# Designing a minibinder against a DUF1934 domain-containing protein

The target is a DUF1934 domain-containing protein from the Terrabacteria group.

Target sequence: MKVKFHSFIDKEHLVLEEELFYHDDYLGFKDKTNEGYIYYKKEGQTLRFKRDGNAKMNLLFDPLNPTICHYENKLGLSFDMLVKTKRLIFEDKKIIIEYDYYLDGTFQSNVKLYLIIENTLEKK

Starting binder: SELRKLVKQLQKKKPNSKIRLVNENGEEVDDDDDDDENLILIFKDLPGALRIKVTPSFKKRMESQIRKILSQ

Co-folded model of the target and the binder:
Amino acid sequence: MKVKFHSFIDKEHLVLEEELFYHDDYLGFKDKTNEGYIYYKKEGQTLRFKRDGNAKMNLLFDPLNPTICHYENKLGLSFDMLVKTKRLIFEDKKIIIEYDYYLDGTFQSNVKLYLIIENTLEKK
Amino acid sequence: SELRKLVKQLQKKKPNSKIRLVNENGEEVDDDDDDDENLILIFKDLPGALRIKVTPSFKKRMESQIRKILSQ
Repeated sequence: MKVKFHSFIDKEHLVLEEELFYHDDYLGFKDKTNEGYIYYKKEGQTLRFKRDGNAKMNLLFDPLNPTICHYENKLGLSFDMLVKTKRLIFEDKKIIIEYDYYLDGTFQSNVKLYLIIENTLEKK
Repeated sequence: SELRKLVKQLQKKKPNSKIRLVNENGEEVDDDDDDDENLILIFKDLPGALRIKVTPSFKKRMESQIRKILSQ
């Protein structure tokens, strides 16, 4: 089972295509850009999204409530951000996420994320 | 400025830090003593990079944290 992960921020588009595995009650895949892993789990009508590696983030995407994300990296730099989820859509093989993030009440950027789950039986 | 100097020192000491300080045009700034203006701190250790506008309060927090890191 594979995942195709898309991230759009400003004019940048990043694509990761990795093997999808289970880790505890999360789905996970390798995150080459962070020398680590991304884990996600649907929690009712919300999505828990963790980044682990050189940087650590634990995002809760909740379309009804702003949430707080703590960023921390291995250097010891850390700060909190407010996350406002604009869209969270669960389809059969796709999760669509759009959010804004803020620091100290100041808008920083809009981010769109796509998690596309691919069958191993797909045409080559 | 102090932030510019501290980021340059951090990049030297930790060359794989993936931390960049840029102007509003996305150009990496040098370490001269000019006043800070519309700077952005980029954390490129994530997909799609995390970009944070450098406000006075954020500047002060990052300077404090970087000084602590450099003193270790």

Every structure and binding outcome here is a prediction from modeled complexes, not a measurement.

## 1. p.Ser57Ala

Binder Ser57, in helix 2, hydrogen-bonds to target Asp104. With alanine, the prediction is about level with the starting design, which remains the incumbent. Ala57 only grazes Asp104, so the hydrogen bond appears dispensable.

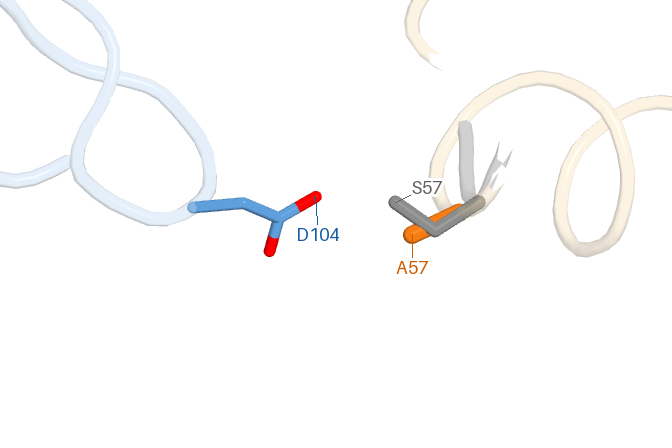
p.Ser57Ala beside target Asp104, with the old side chain gray, the new one orange and target residues blue. These views use one predicted model apiece and draw its polar contacts as dashes; only those that persist from model to model count as bonds in the text.

## 2. p.Leu46Phe, p.Met62Phe, p.Gln65Lys

Binder loop residue Leu46 rests against target Arg51, Ala55, Met57 and Tyr71. In helix 2, Met62 skims target Leu77, Ser78 and Phe79, while Gln65 contacts Leu77 and hydrogen-bonds to the Ser78 backbone.

The variant roughly ties the incumbent and is dropped. Phe46 loses target Ala55, Phe62 settles against Leu77, and Lys65 keeps Leu77 without the hydrogen bond. Gains and losses may cancel.

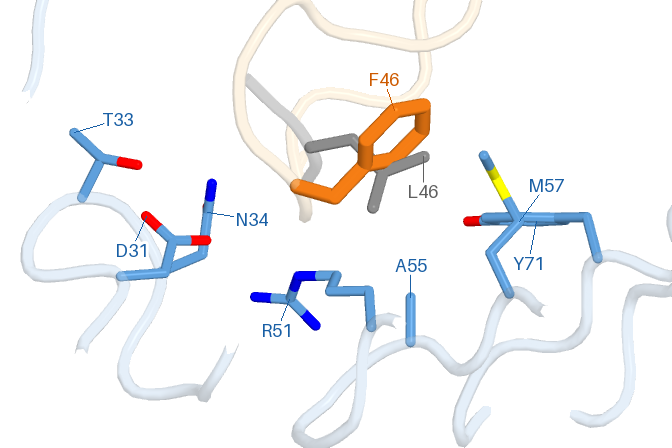
p.Leu46Phe with target Arg51, Ala55, Met57 and Tyr71.

## 3. p.Lys14Phe, p.Leu46Trp, p.Pro47His

These are all binder loop positions. Lys14 touches target Leu75, Leu46 occupies the patch just described, and Pro47 contacts target Phe5, Leu14, Asp31 and Arg51, with a backbone hydrogen bond to the last.

The prediction hardly moves, so the incumbent stays. Phe14 still meets target Leu75, Trp46 retains only Arg51 and Met57, and His47 lies against Ser7 and Leu14. These loops seem to accept several arrangements.

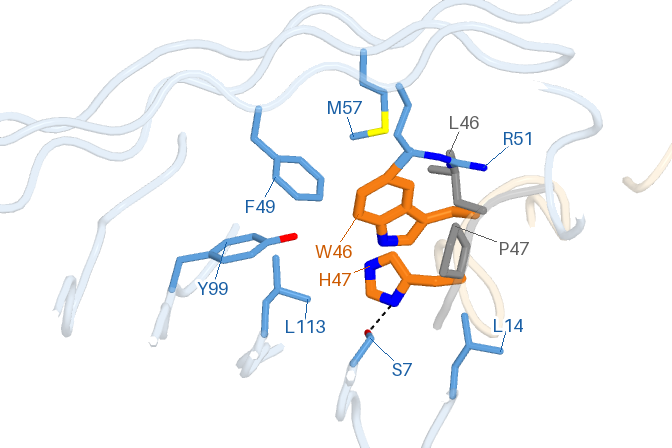
p.Pro47His and p.Leu46Trp with target Ser7, Leu14, Arg51 and Met57.

## 4. p.Ile19Leu

Ile19, in binder strand 1, leans on target Leu77. The substitution comes out even and is not kept. Leu19 makes the same contact, as might be expected of an equally sized hydrophobic side chain.

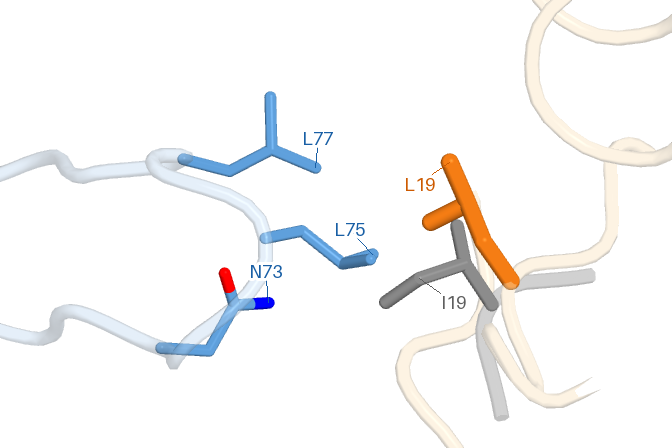
p.Ile19Leu near target Asn73, Leu75 and Leu77.

## 5. p.Leu46Tyr

Tyrosine replaces the binder leucine that contacts target Arg51, Ala55, Met57 and Tyr71. Neither design pulls ahead in the prediction, and the incumbent holds. Tyr46 instead meets target Leu14 and Thr33, apparently trading one patch for another without net benefit.

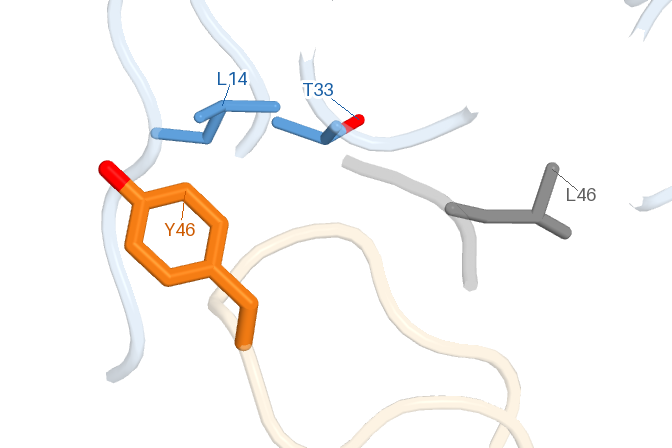
p.Leu46Tyr with target Leu14 and Thr33, the old binder overlaid on the new pose.

## 6. p.Lys14Val, p.Ala49Tyr, p.Arg61Leu

In the binder loops, Lys14 contacts target Leu75, and Ala49 brushes Ile9 and Glu12. Arg61, in binder helix 2, has no consistent partner.

The result is a draw, leaving the incumbent in place. Val14 keeps target Leu75, Tyr49 rests on Glu12, and Leu61 just reaches Ser78 and Phe79. An aromatic ring against a charged side chain probably adds little.

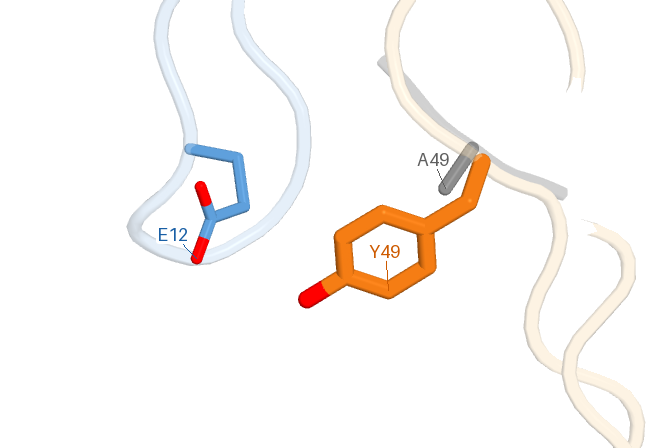
p.Ala49Tyr beside target Glu12.

## 7. p.Phe43Trp, p.Lys44Glu, p.Ile69Ala

Phe43, in binder strand 2, sits against target Tyr71 and Phe79. Its loop neighbor Lys44 makes no lasting contact, while Ile69 in helix 2 covers target Leu75, Gly76 and Leu77.

This variant comes out far behind in the prediction and is discarded. Trp43 touches target Tyr71, Asn73 and Leu77 but loses Phe79. Glu44 stays unengaged, and Ala69 scarcely reaches target Leu75. An oversized ring, lost hydrophobic cover, or both could be responsible.

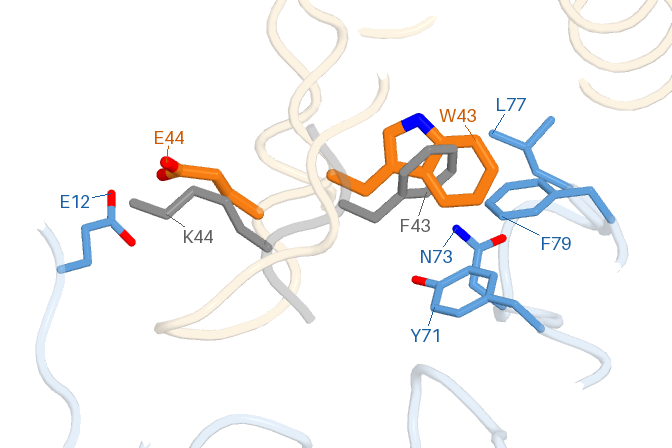
p.Phe43Trp and p.Lys44Glu with target Glu12, Tyr71, Asn73, Leu77 and Phe79.

## 8. p.Lys18Leu, p.Phe43Tyr, p.Pro47Asp

Binder loop residue Lys18 grazes target Thr33, and Phe43 contacts target Tyr71 and Phe79. Pro47 lies against target Phe5, Leu14, Asp31 and Arg51.

The incumbent stays far ahead in the prediction. The variant cannot be placed reliably on the target, so there are no new contacts to explain the drop. Putting a hydroxyl into a hydrophobic site is one possible cause.

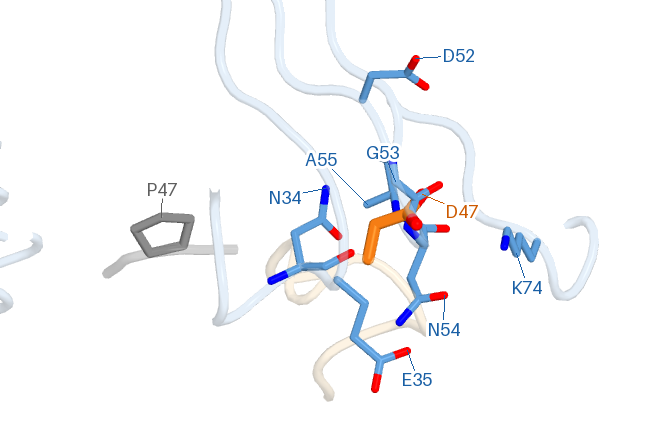
p.Pro47Asp near target Asn34, Glu35 and Asp52, the variant overlaid on the earlier design's pose.

## 9. p.Gly48Pro

Binder loop residue Gly48 makes only glancing contact with target Ser7, Ile9, Glu12 and Leu14. Proline comes out ahead in the prediction, and this variant becomes the incumbent.

Pro48 nestles against target Ser7, Ile9 and Val111, while binder Lys18 and Pro47 gain contacts with target Thr33. Proline adds nonpolar surface and restricts a backbone that glycine leaves flexible, and either effect could explain the gain.

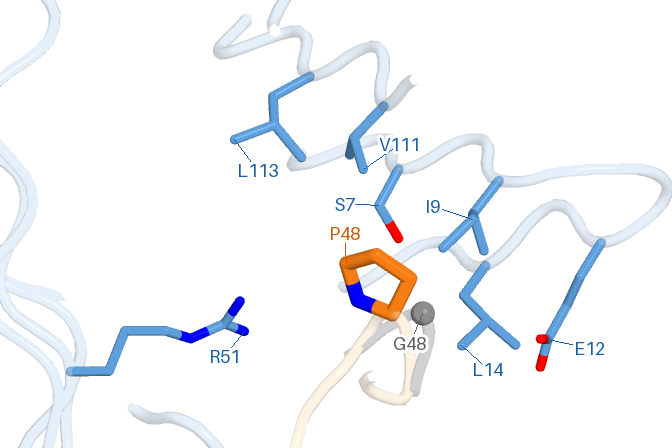
p.Gly48Pro with target Ser7, Ile9, Glu12, Leu14 and Val111.

## 10. p.Phe43Tyr, p.Asp45Ile, p.Leu50Met

Binder Phe43 meets target Tyr71 and Phe79, while loop residue Asp45 touches target Ala55 and hydrogen-bonds to Tyr71. Leu50, in binder strand 3, sits among target Met57, Tyr71, Phe79, Met81 and Tyr101.

The prediction puts the variant far behind, and it is dropped. Tyr43 shifts to target Asn73 and Leu75, Ile45 loses the hydrogen bond, and Met50 retains only Tyr71 and Tyr101. Together, the substitutions seem to loosen the hydrophobic center of the interface.

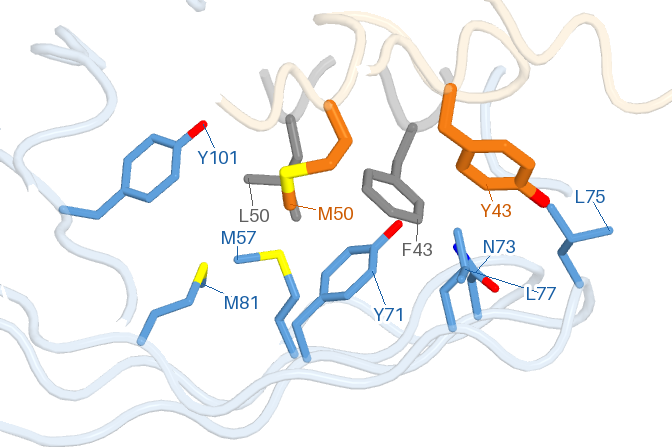
p.Leu50Met and p.Phe43Tyr with target Tyr71, Asn73, Leu75, Met81 and Tyr101.

## 11. p.Leu46Tyr, p.Pro47Glu, p.Ser57Ala

Binder Leu46 contacts target Arg51, Ala55, Met57 and Tyr71. Pro47 now touches target Asp31, Thr33 and Arg51, its backbone bonding to Arg51, and Ser57 bonds to target Asp104.

The combination comes out ahead in the prediction, and all three substitutions join Pro48 in the incumbent. Tyr46 keeps leucine's partners and adds target Asn34. The Glu47 backbone hydrogen-bonds to target Thr33 and Arg51, Ala57 merely brushes Asp104, and binder Asp45 gains a bond to target Asn73.

Since p.Leu46Tyr and p.Ser57Ala are each neutral in the starting design, the gain may involve Glu47 or a loop that seats differently with Pro48 present. No single substitution can take the credit.

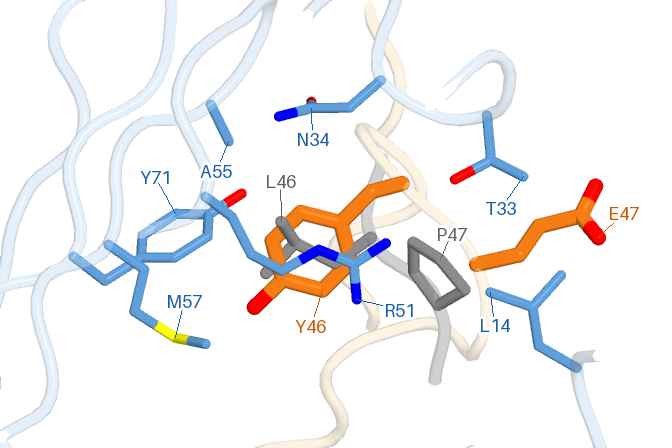
p.Leu46Tyr and p.Pro47Glu with target Thr33, Asn34, Arg51, Met57 and Tyr71.

## 12. p.Leu50Ile, p.Phe58Thr, p.Ile69Val

Binder Leu50 contacts target Tyr71, Phe79, Met81 and Tyr101. In helix 2, Phe58 lies on target Phe79 and Leu103, and Ile69 covers Leu75 through Leu77.

This set falls behind in the prediction and is not kept. Ile50 loses target Met81 and Tyr101, while Thr58 and Val69 make only faint contact. These beta-branched replacements probably lack the reach to fill the same spaces.

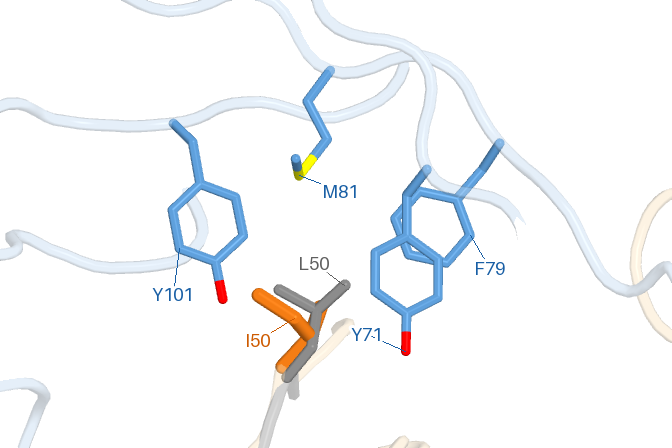
p.Leu50Ile among target Tyr71, Phe79, Met81 and Tyr101.

## 13. p.Lys5Arg, p.Ser17Ala, p.Ile19Leu

Lys5, in binder helix 1, has no regular target partner. Loop residue Ser17 touches target Leu75, and Ile19 touches target Leu77.

The prediction is essentially unchanged, and the incumbent stays. Arg5 remains unengaged, while Ala17 and Leu19 preserve the old contacts, which likely explains the tie.

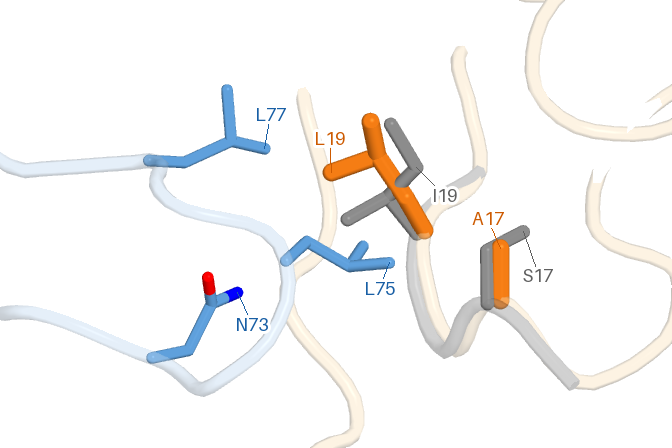
p.Ile19Leu and p.Ser17Ala near target Asn73, Leu75 and Leu77.

## 14. p.Asn38Gly

Binder loop residue Asn38 makes no persistent contact with the target. Glycine comes out level and is not adopted. It finds no partner either, and any added flexibility seems to matter little.

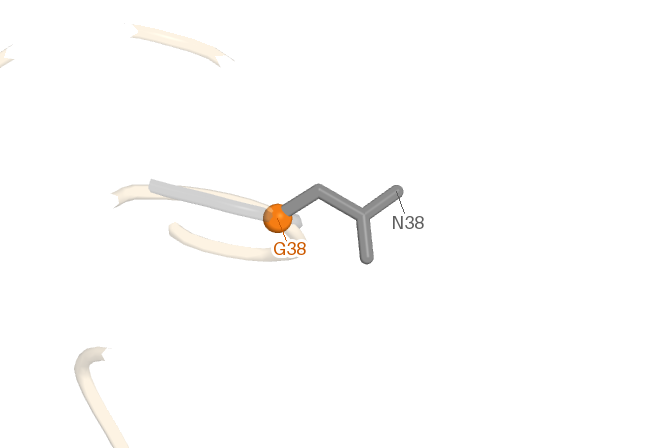
p.Asn38Gly, with no target residue close enough to draw.

## 15. p.Phe43Tyr, p.Glu47Lys, p.Ile69Met

Binder Phe43 now contacts target Tyr71, Leu77 and Phe79. The Glu47 backbone bonds to target Thr33 and Arg51, and Ile69 covers target Leu75 through Leu77.

The variant trails far behind in the prediction and is set aside. Met69 preserves isoleucine's contacts, but Tyr43 only skims target Tyr71 and Asn73, and Lys47 loses the bond to target Arg51. Poorer aromatic packing is a plausible cause, though placing a positive charge near that arginine may contribute.

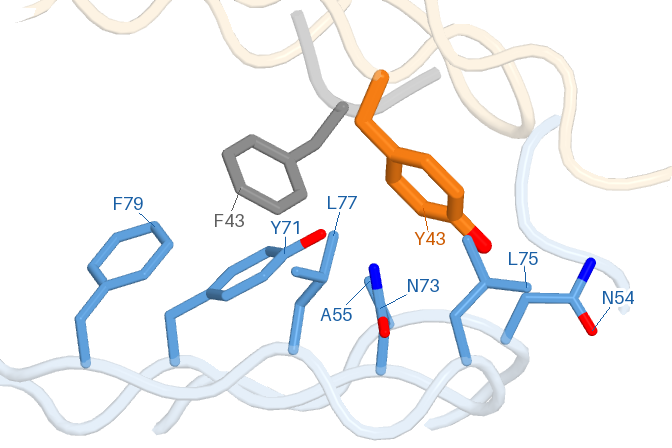
p.Phe43Tyr with target Tyr71, Asn73, Leu77 and Phe79.

## 16. p.Ser17Gly, p.Phe43Tyr, p.Ile69Tyr

Binder Ser17 meets target Leu75, Phe43 rests against target Tyr71, Leu77 and Phe79, and Ile69 spans target Leu75 through Leu77.

By a wide margin, this variant comes out behind in the prediction, so the incumbent holds. Gly17 loses its contact, Tyr43 loses target Tyr71, and Tyr69 keeps only Leu75. Binder Tyr46 also parts from target Tyr71. Every large drop includes a Phe43 substitution, which implicates that position, although it is never changed alone.

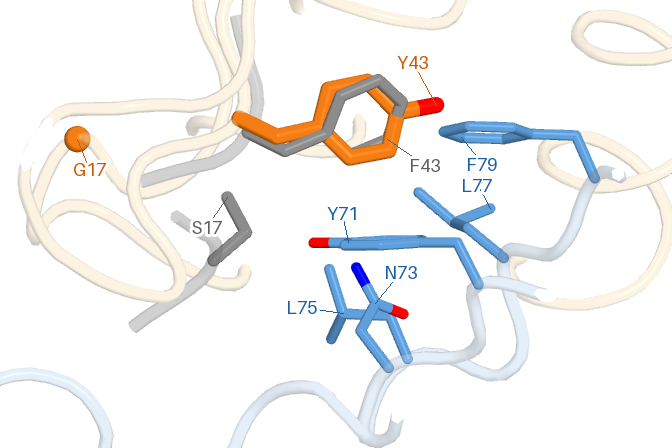
p.Phe43Tyr and p.Ser17Gly with target Tyr71, Leu75, Leu77 and Phe79.

## 17. p.Glu28Asp

Glu28 sits in a binder loop without a stable target partner. The prediction shows no real difference, and the incumbent is retained. Asp28 keeps the charge and is equally unengaged, so the interface presumably changes little.

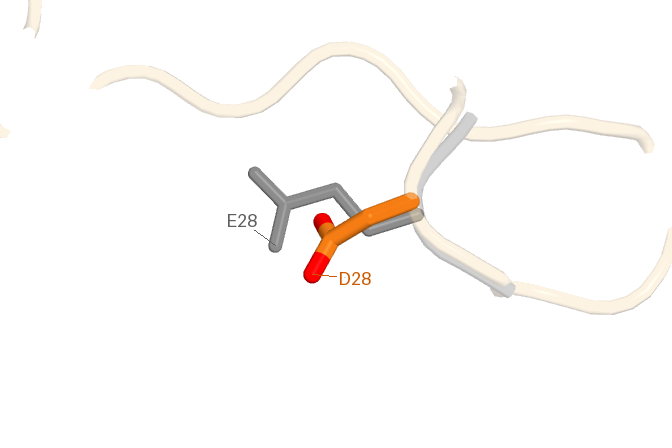
p.Glu28Asp, with no target residue near enough to show.

## The resulting design and what the predictions favor

The best design carries p.Leu46Tyr, p.Pro47Glu, p.Gly48Pro and p.Ser57Ala. It comes out ahead of the starting binder in the prediction, with a confidently modeled interface.

Final binder: SELRKLVKQLQKKKPNSKIRLVNENGEEVDDDDDDDENLILIFKDYEPALRIKVTPAFKKRMESQIRKILSQ

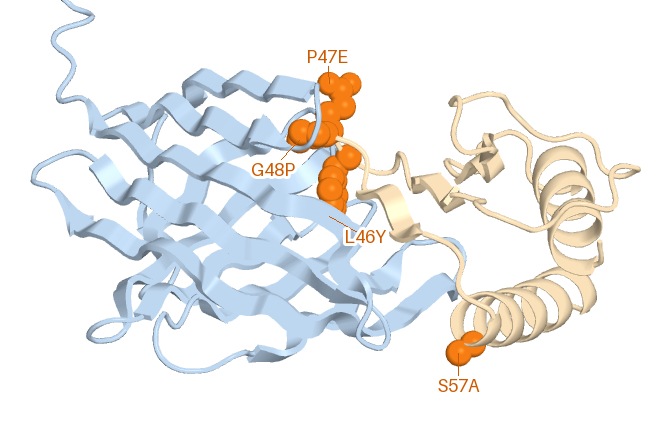
The final complex, with the target pale blue, the binder pale orange and the substituted side chains as orange spheres.

The predictions favor a closely fitted hydrophobic center. Binder Phe43, Leu50, Ile52 and Phe58 together cover target Tyr71, Phe79, Met81, Tyr101 and Leu103, while binder Ile19 and Ile69 extend the nonpolar contact toward target Leu77 and Leu75.

In the binder loop, they favor proline at 48, the only substitution that helps by itself, along with Tyr46 and Glu47, which arrive together with Ala57. Polar anchors surround the center: binder Asp45 bonds to target Tyr71 and Asn73, binder Lys53 to target Phe107 and Gln108, and binder Arg51 and Arg61 form salt bridges with target Asp10 and Asp104, respectively. None of these anchors is tested alone.

Binder positions 5, 14, 19, 28, 38 and 57 tolerate the substitutions tried. The predictions argue against combinations that put tyrosine or tryptophan at 43, or that shorten the hydrophobic reach at 50, 58 and 69. They favor keeping phenylalanine at 43 and 58, leucine at 50 and isoleucine at 69.